# Nanobody design against a LuxR-related regulator

The target is a LuxR C-terminal-related transcriptional regulator from Desulfovibrionaceae.

Target sequence, possibly a single domain: MRVIASELATNISELTLTSRGKEVFELALEGKTISEISKLLCISFSGVLRHREKMLEENACHSMNELIAKYYGLFSSSSETTHCTGN

Starting nanobody, numbered sequentially along the chain: QVQLVESGGGLVQAGGSLRLSCAASGRTESINLMGWFRQAPGKEREFVAVVDWRSGSTDYAHSVKGRFTISRDNAKNTVYLQMNSLKPEDTAVYYCAVEQKDDSGESQLYWGQGTQVTVSS

Here is the predicted structure of the unmutated complex.
């Protein structure tokens, strides 16, 4: 199910992301690979990987699945904050 | 689930060479990238090198560029890291990583158990 653009933008701002990190995260949500993100944003593979690592660290997540779950948890739980566990 | 097995680590003198291998098995149909990261004691894991599985395009950490070469064998689902002109600073556990999509279509990184590389002066 697609969320409307304004709800998506609001939910992404609840995560700790840099400006460039938000762009990387949005493309990851669309199912883009690291290679595709590299081409779309004109950054190196290592640049994409560094943004992925930084967003996981700053949101206390160990995988993109955890970060995506945190993102959807914020959206689905509209009145509660959900935090990634460190394990 | 994809499984990754690293090999080729060991002890080598500064200026020497080693070749690491990482074989992927299990779910290997959708590999997008494979590559190497490393972690020295007391430091964060850092990027080393990656290769795009379809195009063969590569990228390297600045600290290893010109000394390390990543290559792939798509038929064997194996990635290699040729490490030349090794320095004590290259001492670390080297981890293989693979990018592929999970069952939900999201791109994830999967990790091997690591292989130790020790460079003595």
């Amino acid at each position: 199910m697609r969320v409307i653009a304004s709800e998506l933008a609001t939910n992404i701002s609840e995560l700790t992301l840099t400006s460039r990190g938000k762009e990387v995260f949005e493309l990851a949500l669309e199912g883009k690979t690291i290679s595709e993100i590299s081409k779309l944003l004109c950054i190196s593979f290592s640049g994409v990987l560094r943004h992925r690592e930084k967003m996981l660290e700053e949101n206390a997540c160990h995988s993109m699945n955890e970060l995506i779950a945190k993102y959807y948890g914020l959206f689905s739980s509209s009145s509660e904050t959900t935090h990634c566990t460190g394990n | 689930q994809v499984q990754l097995v690293e090999s080729g680590g060991g002890l080598v003198q500064a200026g020497g060479s080693l070749r690491l291998s990482c074989a992927a098995s299990g779910r290997t149909e959708s590999i997008n990238l494979m590559g190497w990261f490393r972690q020295a004691p007391g430091k964060e894991r850092e990027f080393v090198a990656v290769v795009d599985w379809r195009s063969g395009s590569t990228d390297y950490a600045h600290s290893v560029k010109g000394r390390f070469t990543i290559s792939r064998d798509n038929a064997k689902n194996t990635v290699y890291l040729q490490m030349n002109s090794l320095k004590p600073e290259d001492t670390a556990v080297y981890y293989c990583a693979v990018e592929q999509k999970d069952d939900s279509g999201e791109s994830q990184l999967y990790w091997g158990q690591g292989t130790q590389v020790t460079v003595s002066s």

All structures and binding effects described here are computed, not measured.

## CDR2 and the CDR3 loop

The first design combines D52E in CDR2 with L109I in CDR3 and ranks far worse than the starting nanobody, our initial reference. In the reference, binder Asp52 hydrogen-bonds to target Ser35 and rests against target Phe45, while binder Leu109 only grazes target Ile34, Leu49 and Arg52. Both changes are conservative, yet no reliable complex is predicted, and their effects cannot be separated.

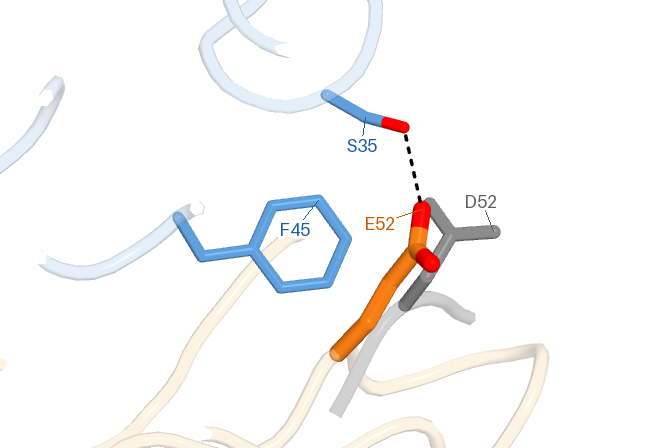
D52E beside target Ser35 and Phe45, with the old side chain in gray, the new one in orange and target residues in blue. Dashes in these pictures mark polar contacts in a single prediction; the text goes by what most predictions agree on, which may be fewer bonds.

S107Y, alone in CDR3, underperforms heavily in silico. Binder Ser107 hydrogen-bonds to target Arg52 through its backbone, whereas the tyrosine design has no dependable binding mode. A backbone bond requires the loop to approach closely, so there may be no room for an aromatic ring.

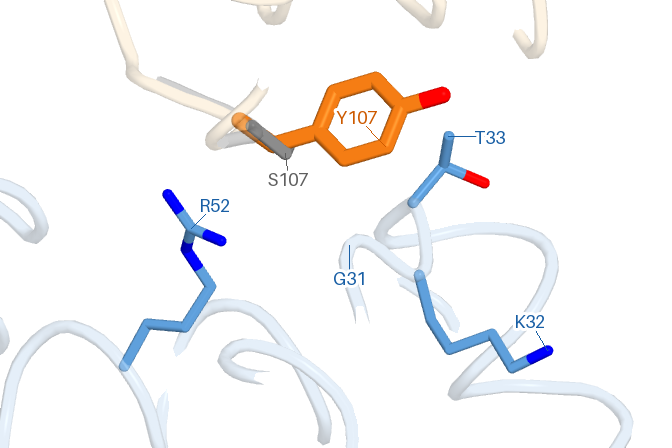
S107Y laid onto the reference pose, with target Gly31, Lys32, Thr33 and Arg52.

With G105N, also in CDR3, the design comes out ahead in the prediction and becomes the reference. Glycine and asparagine both make only marginal contact with target Gly31, so the contacts do not explain the gain. Replacing a flexible glycine may help the loop hold its shape.

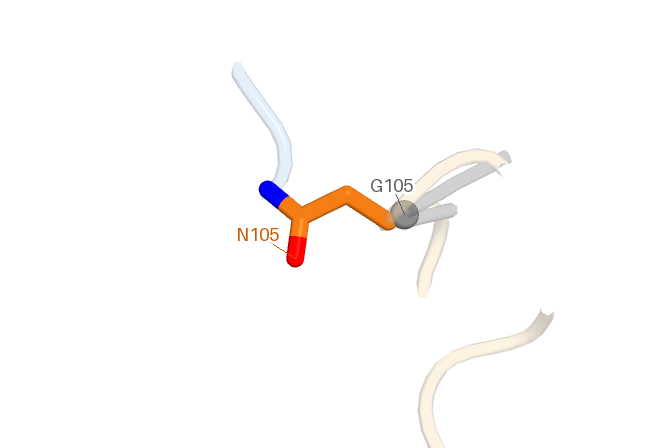
G105N, with no target residue near enough to be drawn.

The neighboring CDR3 changes E106Y and S107A together rank better, and both carry forward into the reference. Binder Glu106 lies against target Ile68, and tyrosine extends that contact to target Leu29. An aromatic ring plausibly suits these hydrophobic helix residues better than a carboxylate, although the pair shares the credit. Binder Ala107 keeps the backbone bond to target Arg52, while binder Leu109 loses the packing it has against target Leu49 in the G105N design.

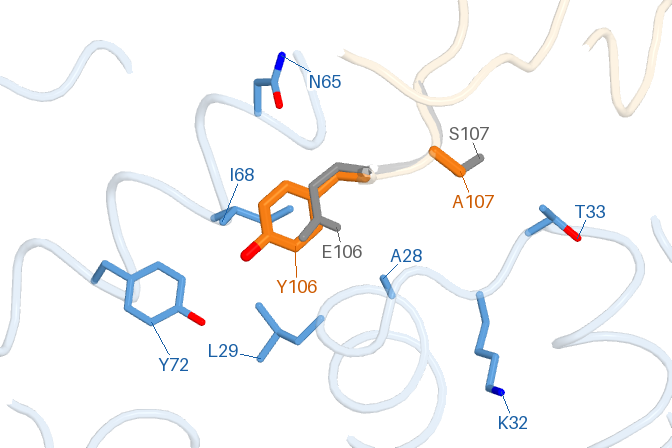
E106Y and S107A, with target residues including Leu29, Asn65, Ile68 and Tyr72.

## Around target Phe45 and Asn65

Pairing L33I in CDR1 with D102T in CDR3 puts the design far behind in the prediction. Binder Leu33 touches both Ile34 and Phe45 of the target, but isoleucine, which branches nearer the backbone, reaches only Ile34. Binder Asp102 hydrogen-bonds to target Asn65, and threonine finds no lasting partner. Binder Ser57 also comes away from target Phe45, and binder Gln108 from target Met64, so the losses span all three loops.

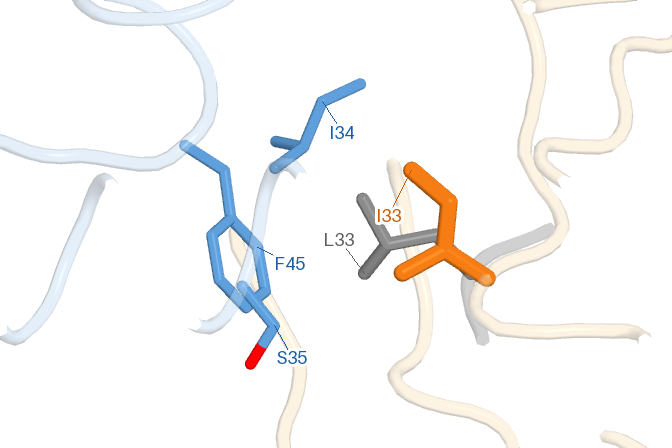
L33I near target Ile34, Ser35 and Phe45.

D59V in CDR2 with L109E in CDR3 ranks far worse. Binder Asp59 lies against target Phe45 and hydrogen-bonds to the backbone of target Phe45 and Ser46, as well as to the Ser46 side chain. Valine cannot form these bonds, and glutamate brings a charge to a hydrophobic position at the edge of the interface. Either could explain why the model cannot place this design with confidence.

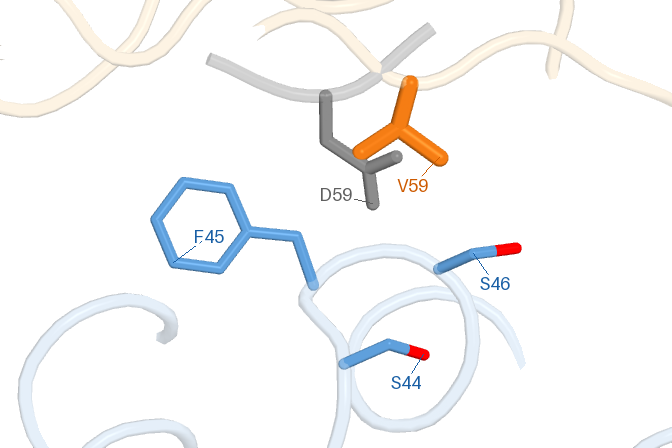
D59V near target Ser44, Phe45 and Ser46.

A design with S57N and D59M, both in CDR2, also underperforms by a wide margin in silico. Binder Ser57 and Asp59 both border target Phe45 in the reference, but the new design's placement is uncertain. Methionine could in principle pack against a ring, yet it is a poor replacement for the aspartate's hydrogen bonds. The asparagine's contribution is unknown.

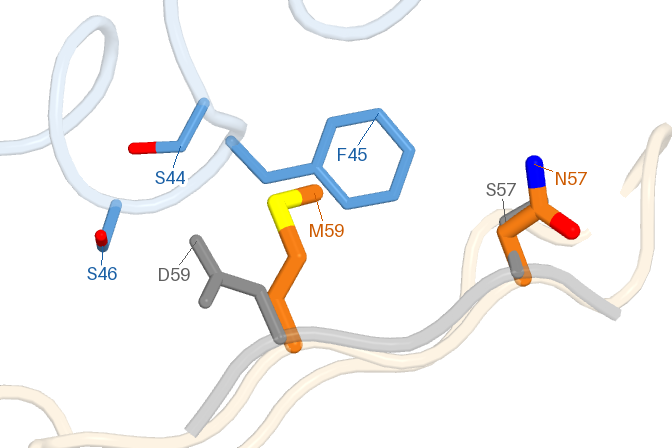
S57N and D59M laid onto the reference pose, with target Ser44, Phe45 and Ser46.

V50T in CDR2 and Y106F in CDR3 come out far behind in the prediction. Binder Val50 sits against target Phe45, and binder Tyr106 against target Leu29 and Ile68. Threonine adds a hydroxyl to a nonpolar contact, while phenylalanine removes one from the ring. Sizes hardly change, yet no trustworthy complex emerges, which suggests that polarity matters at one or both sites.

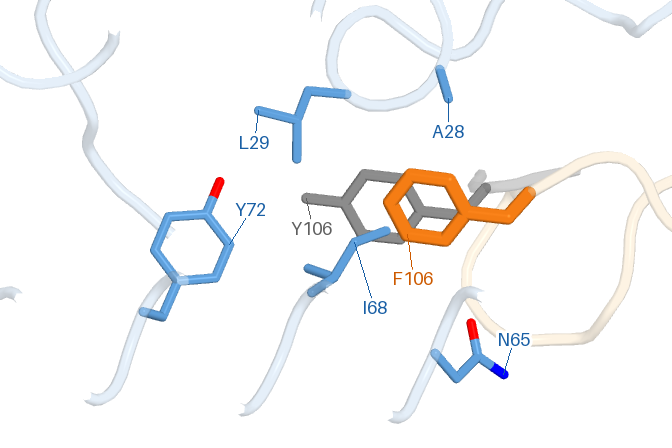
Y106F with target Ala28, Leu29, Asn65, Ile68 and Tyr72.

When L33I is combined with D52T in CDR2, the design ranks far worse. Binder Ile33 again keeps target Ile34 and misses target Phe45. Binder Thr52 stays against that phenylalanine but lacks the aspartate's hydrogen bond to target Ser35. The recurring loss of packing points to leucine as the better shape at position 33, though L33I is never tested alone.

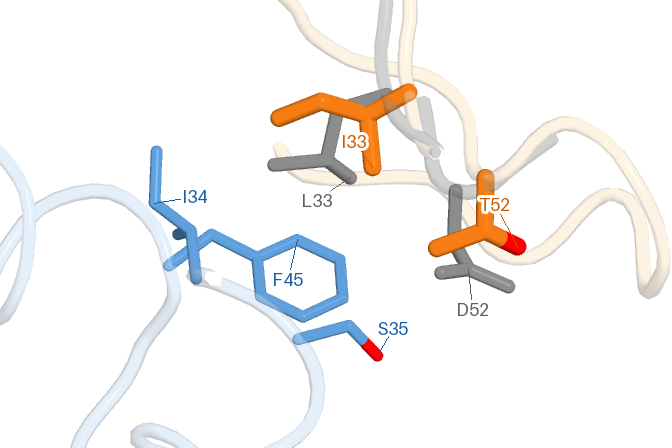
L33I and D52T beside target Ile34, Ser35 and Phe45.

## CDR3 from target Ile34 to Ile68

S57W in CDR2 with E99S in CDR3 underperforms sharply in silico. Binder Glu99 lies along target Thr33 and Ile34 and hydrogen-bonds to the Ile34 backbone, which serine is probably too short to reach. Tryptophan, meanwhile, adds considerable bulk where binder Ser57 meets target Phe45. With no reliable pose to inspect, both explanations remain open.

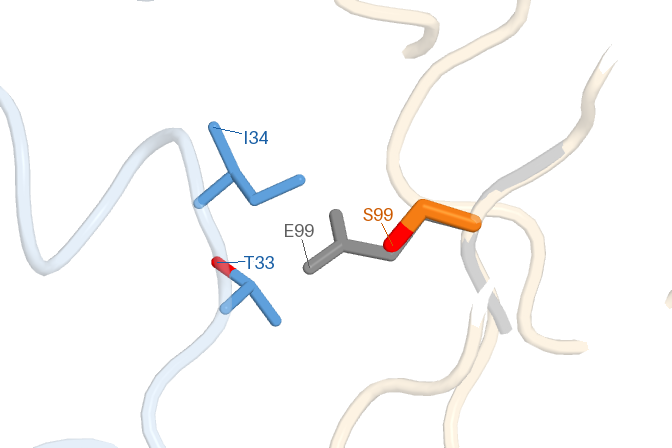
E99S laid onto the reference pose, with target Thr33 and Ile34.

The CDR3 pair E99V and Q108S ranks far worse. Valine has no side-chain group to take over binder Glu99's bond to the target backbone. Binder Gln108 rests on target Met64 and Asn65 and hydrogen-bonds to both the backbone and side chain of Asn65, a span that serine is unlikely to cover. The design yields no convincing complex, perhaps because both anchors are shortened at once.

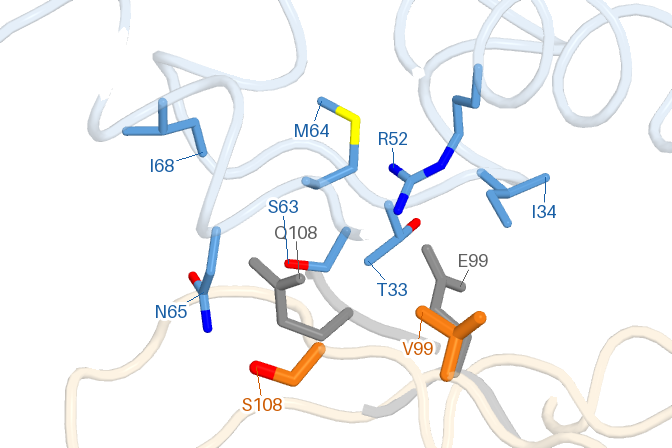
E99V and Q108S laid onto the reference pose, with target residues including Thr33, Ile34, Met64 and Asn65.

With Y106D and L109Q, again in CDR3, the design falls far behind in the prediction. Aspartate replaces the ring that covers target Leu29 and Ile68 with a short, charged group, and glutamine makes the lightly contacting binder position 109 polar. The loss of hydrophobic surface may be why the binding mode becomes uncertain.

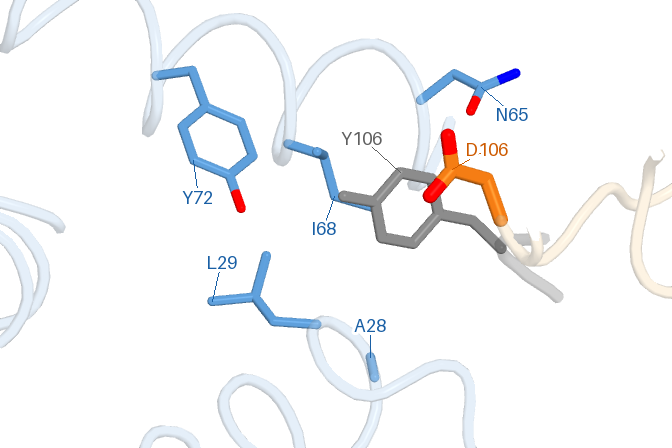
Y106D laid onto the reference pose, with target Ala28, Leu29, Asn65, Ile68 and Tyr72.

E99D on its own ranks worse. The shorter binder side chain still touches target Ile34 and gains a salt bridge to target Arg52, but gives up target Thr33 and the bond to the Ile34 backbone. Binder Ala107 loses its backbone bond to target Arg52, while binder Leu109 regains packing on target Leu49. Glutamate's reach appears to be worth more than the new charge pair.

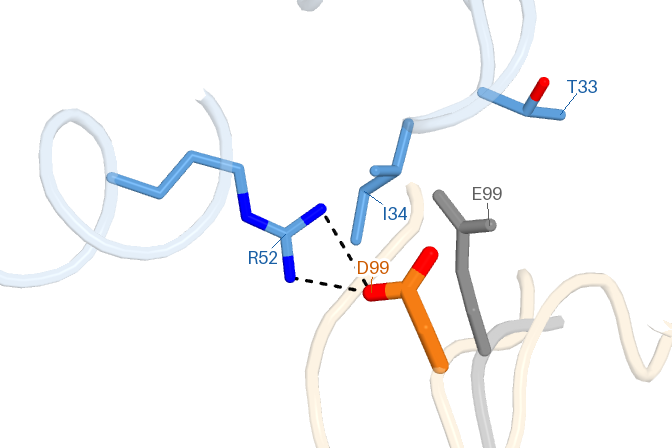
E99D among target Thr33, Ile34 and Arg52.

## The loops facing target Gly31 to Arg52

Placing tyrosines in CDR2 through S57Y and D59Y makes the design underperform badly in silico. The rings might crowd target Phe45, and tyrosine is unlikely to reproduce binder Asp59's hydrogen bonds to target Phe45 and Ser46. As with the other replacements of Asp59, no dependable pose is found.

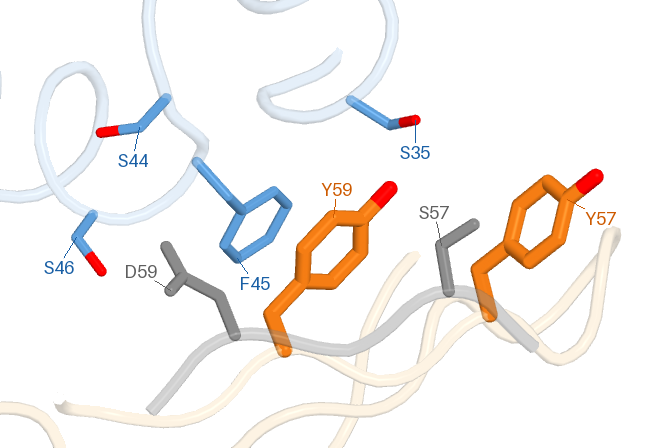
S57Y and D59Y with target Ser35, Ser44, Phe45 and Ser46.

N32Y in CDR1 and S57I in CDR2 together outperform the reference in silico, and this design takes its place. Partners stay the same: binder position 32 packs against target Thr33, and position 57 against target Phe45. The larger, more hydrophobic side chains may cover them better, but neither change is isolated. Binder framework residue Arg45 recovers the starting design's salt bridge to target Glu53, while binder Asp52 loses its bond to target Ser35.

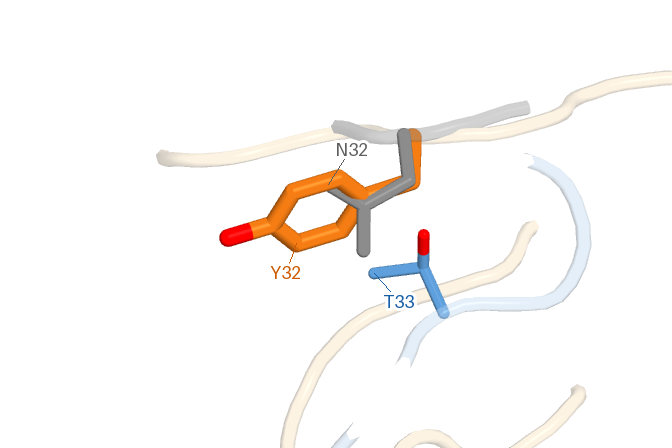
N32Y beside target Thr33.

K101P in CDR3 ranks far worse. Binder Lys101 hydrogen-bonds to the backbone of target Gly31, whereas proline makes no stable contact and the nanobody adopts a different pose. Proline cannot donate a hydrogen bond and also restricts the backbone, so both the missing bond and a reshaped loop may contribute.

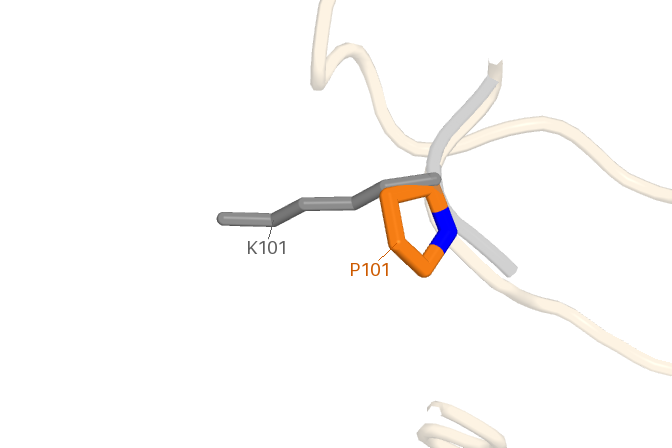
K101P with the earlier binder laid onto the new pose and no target residue near enough to be drawn.

Combining D52N in CDR2 with L109Q in CDR3 leaves the design far behind in the prediction. In this reference, binder Asp52 simply rests on target Phe45, and asparagine has nearly the same shape. Binder Leu109 only skims the target, yet once again a design that replaces it cannot be placed reliably. The contacts offer little explanation, but the leucine may support the CDR3 loop.

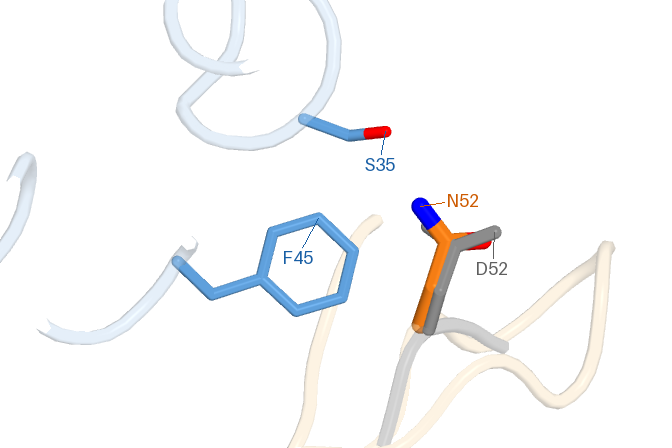
D52N laid onto the reference pose, with target Ser35 and Phe45.

E99D, now on the reference carrying Tyr32 and Ile57, ranks far worse. Binder Asp99 again trades target Thr33 and the Ile34 backbone bond for a salt bridge to target Arg52, and binder Ala107 again loses its bond to that arginine. Binder Asp52 recovers its bond to target Ser35 and binder Leu109 packs on target Leu49, but these gains evidently do not compensate.

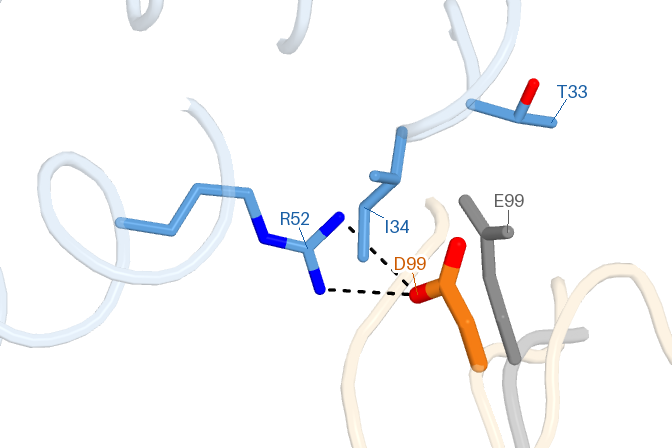
E99D in this background, with target Thr33, Ile34 and Arg52.

D52N together with A107S ranks level with the reference, which stays in place. Binder Asn52 keeps the contact with target Phe45 and hydrogen-bonds to target Ser35, while binder Ser107 keeps the backbone bond to target Arg52. Both changes seem tolerated, which makes L109Q the likelier cause of the drop in the earlier D52N design.

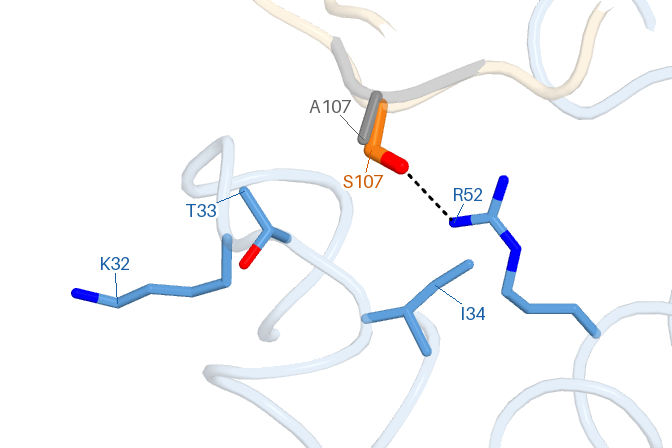
A107S with target Lys32, Thr33, Ile34 and Arg52.

## The whole interface

The best design overall carries N32Y, S57I, G105N, E106Y and S107A. It ranks far better than the start, and its interface is predicted with confidence.

Final sequence: QVQLVESGGGLVQAGGSLRLSCAASGRTESIYLMGWFRQAPGKEREFVAVVDWRSGITDYAHSVKGRFTISRDNAKNTVYLQMNSLKPEDTAVYYCAVEQKDDSNYAQLYWGQGTQVTVSS

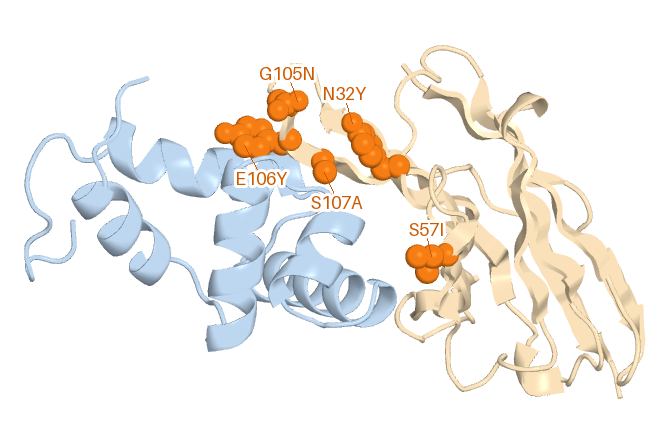
The final complex, with the target in pale blue, the binder in pale orange and side chains that differ from the start as orange spheres.

The predictions favor close packing around target Phe45, supplied by binder Leu33, Val50 and Ile57, with aspartate or asparagine at binder position 52. Binder Tyr32 covers target Thr33, and binder Tyr106 covers target Leu29 and Ile68. The binder framework also takes part, with Phe37 and Phe47 against target Leu49 and Arg45 paired with target Glu53. Binder Glu44 sits near the like-charged target Glu57, a possible repulsion that remains untested.

They also favor polar side chains of the right length to reach the target backbone: binder Asp59 at target Phe45 and Ser46, binder Glu99 at target Ile34, binder Lys101 at target Gly31, and binder Gln108 at target Asn65, which binder Asp102 also contacts. Within CDR3, the preferred designs have asparagine at 105, a small residue at 107 and leucine at 109.

The clearest things to avoid, each predicted from a single change, are shortening binder Glu99, proline at 101 and tyrosine at 107. Replacing binder Leu33, Asp59 or Leu109, or putting a large aromatic at 57, also looks unfavorable in the predictions, though that evidence comes only from paired changes.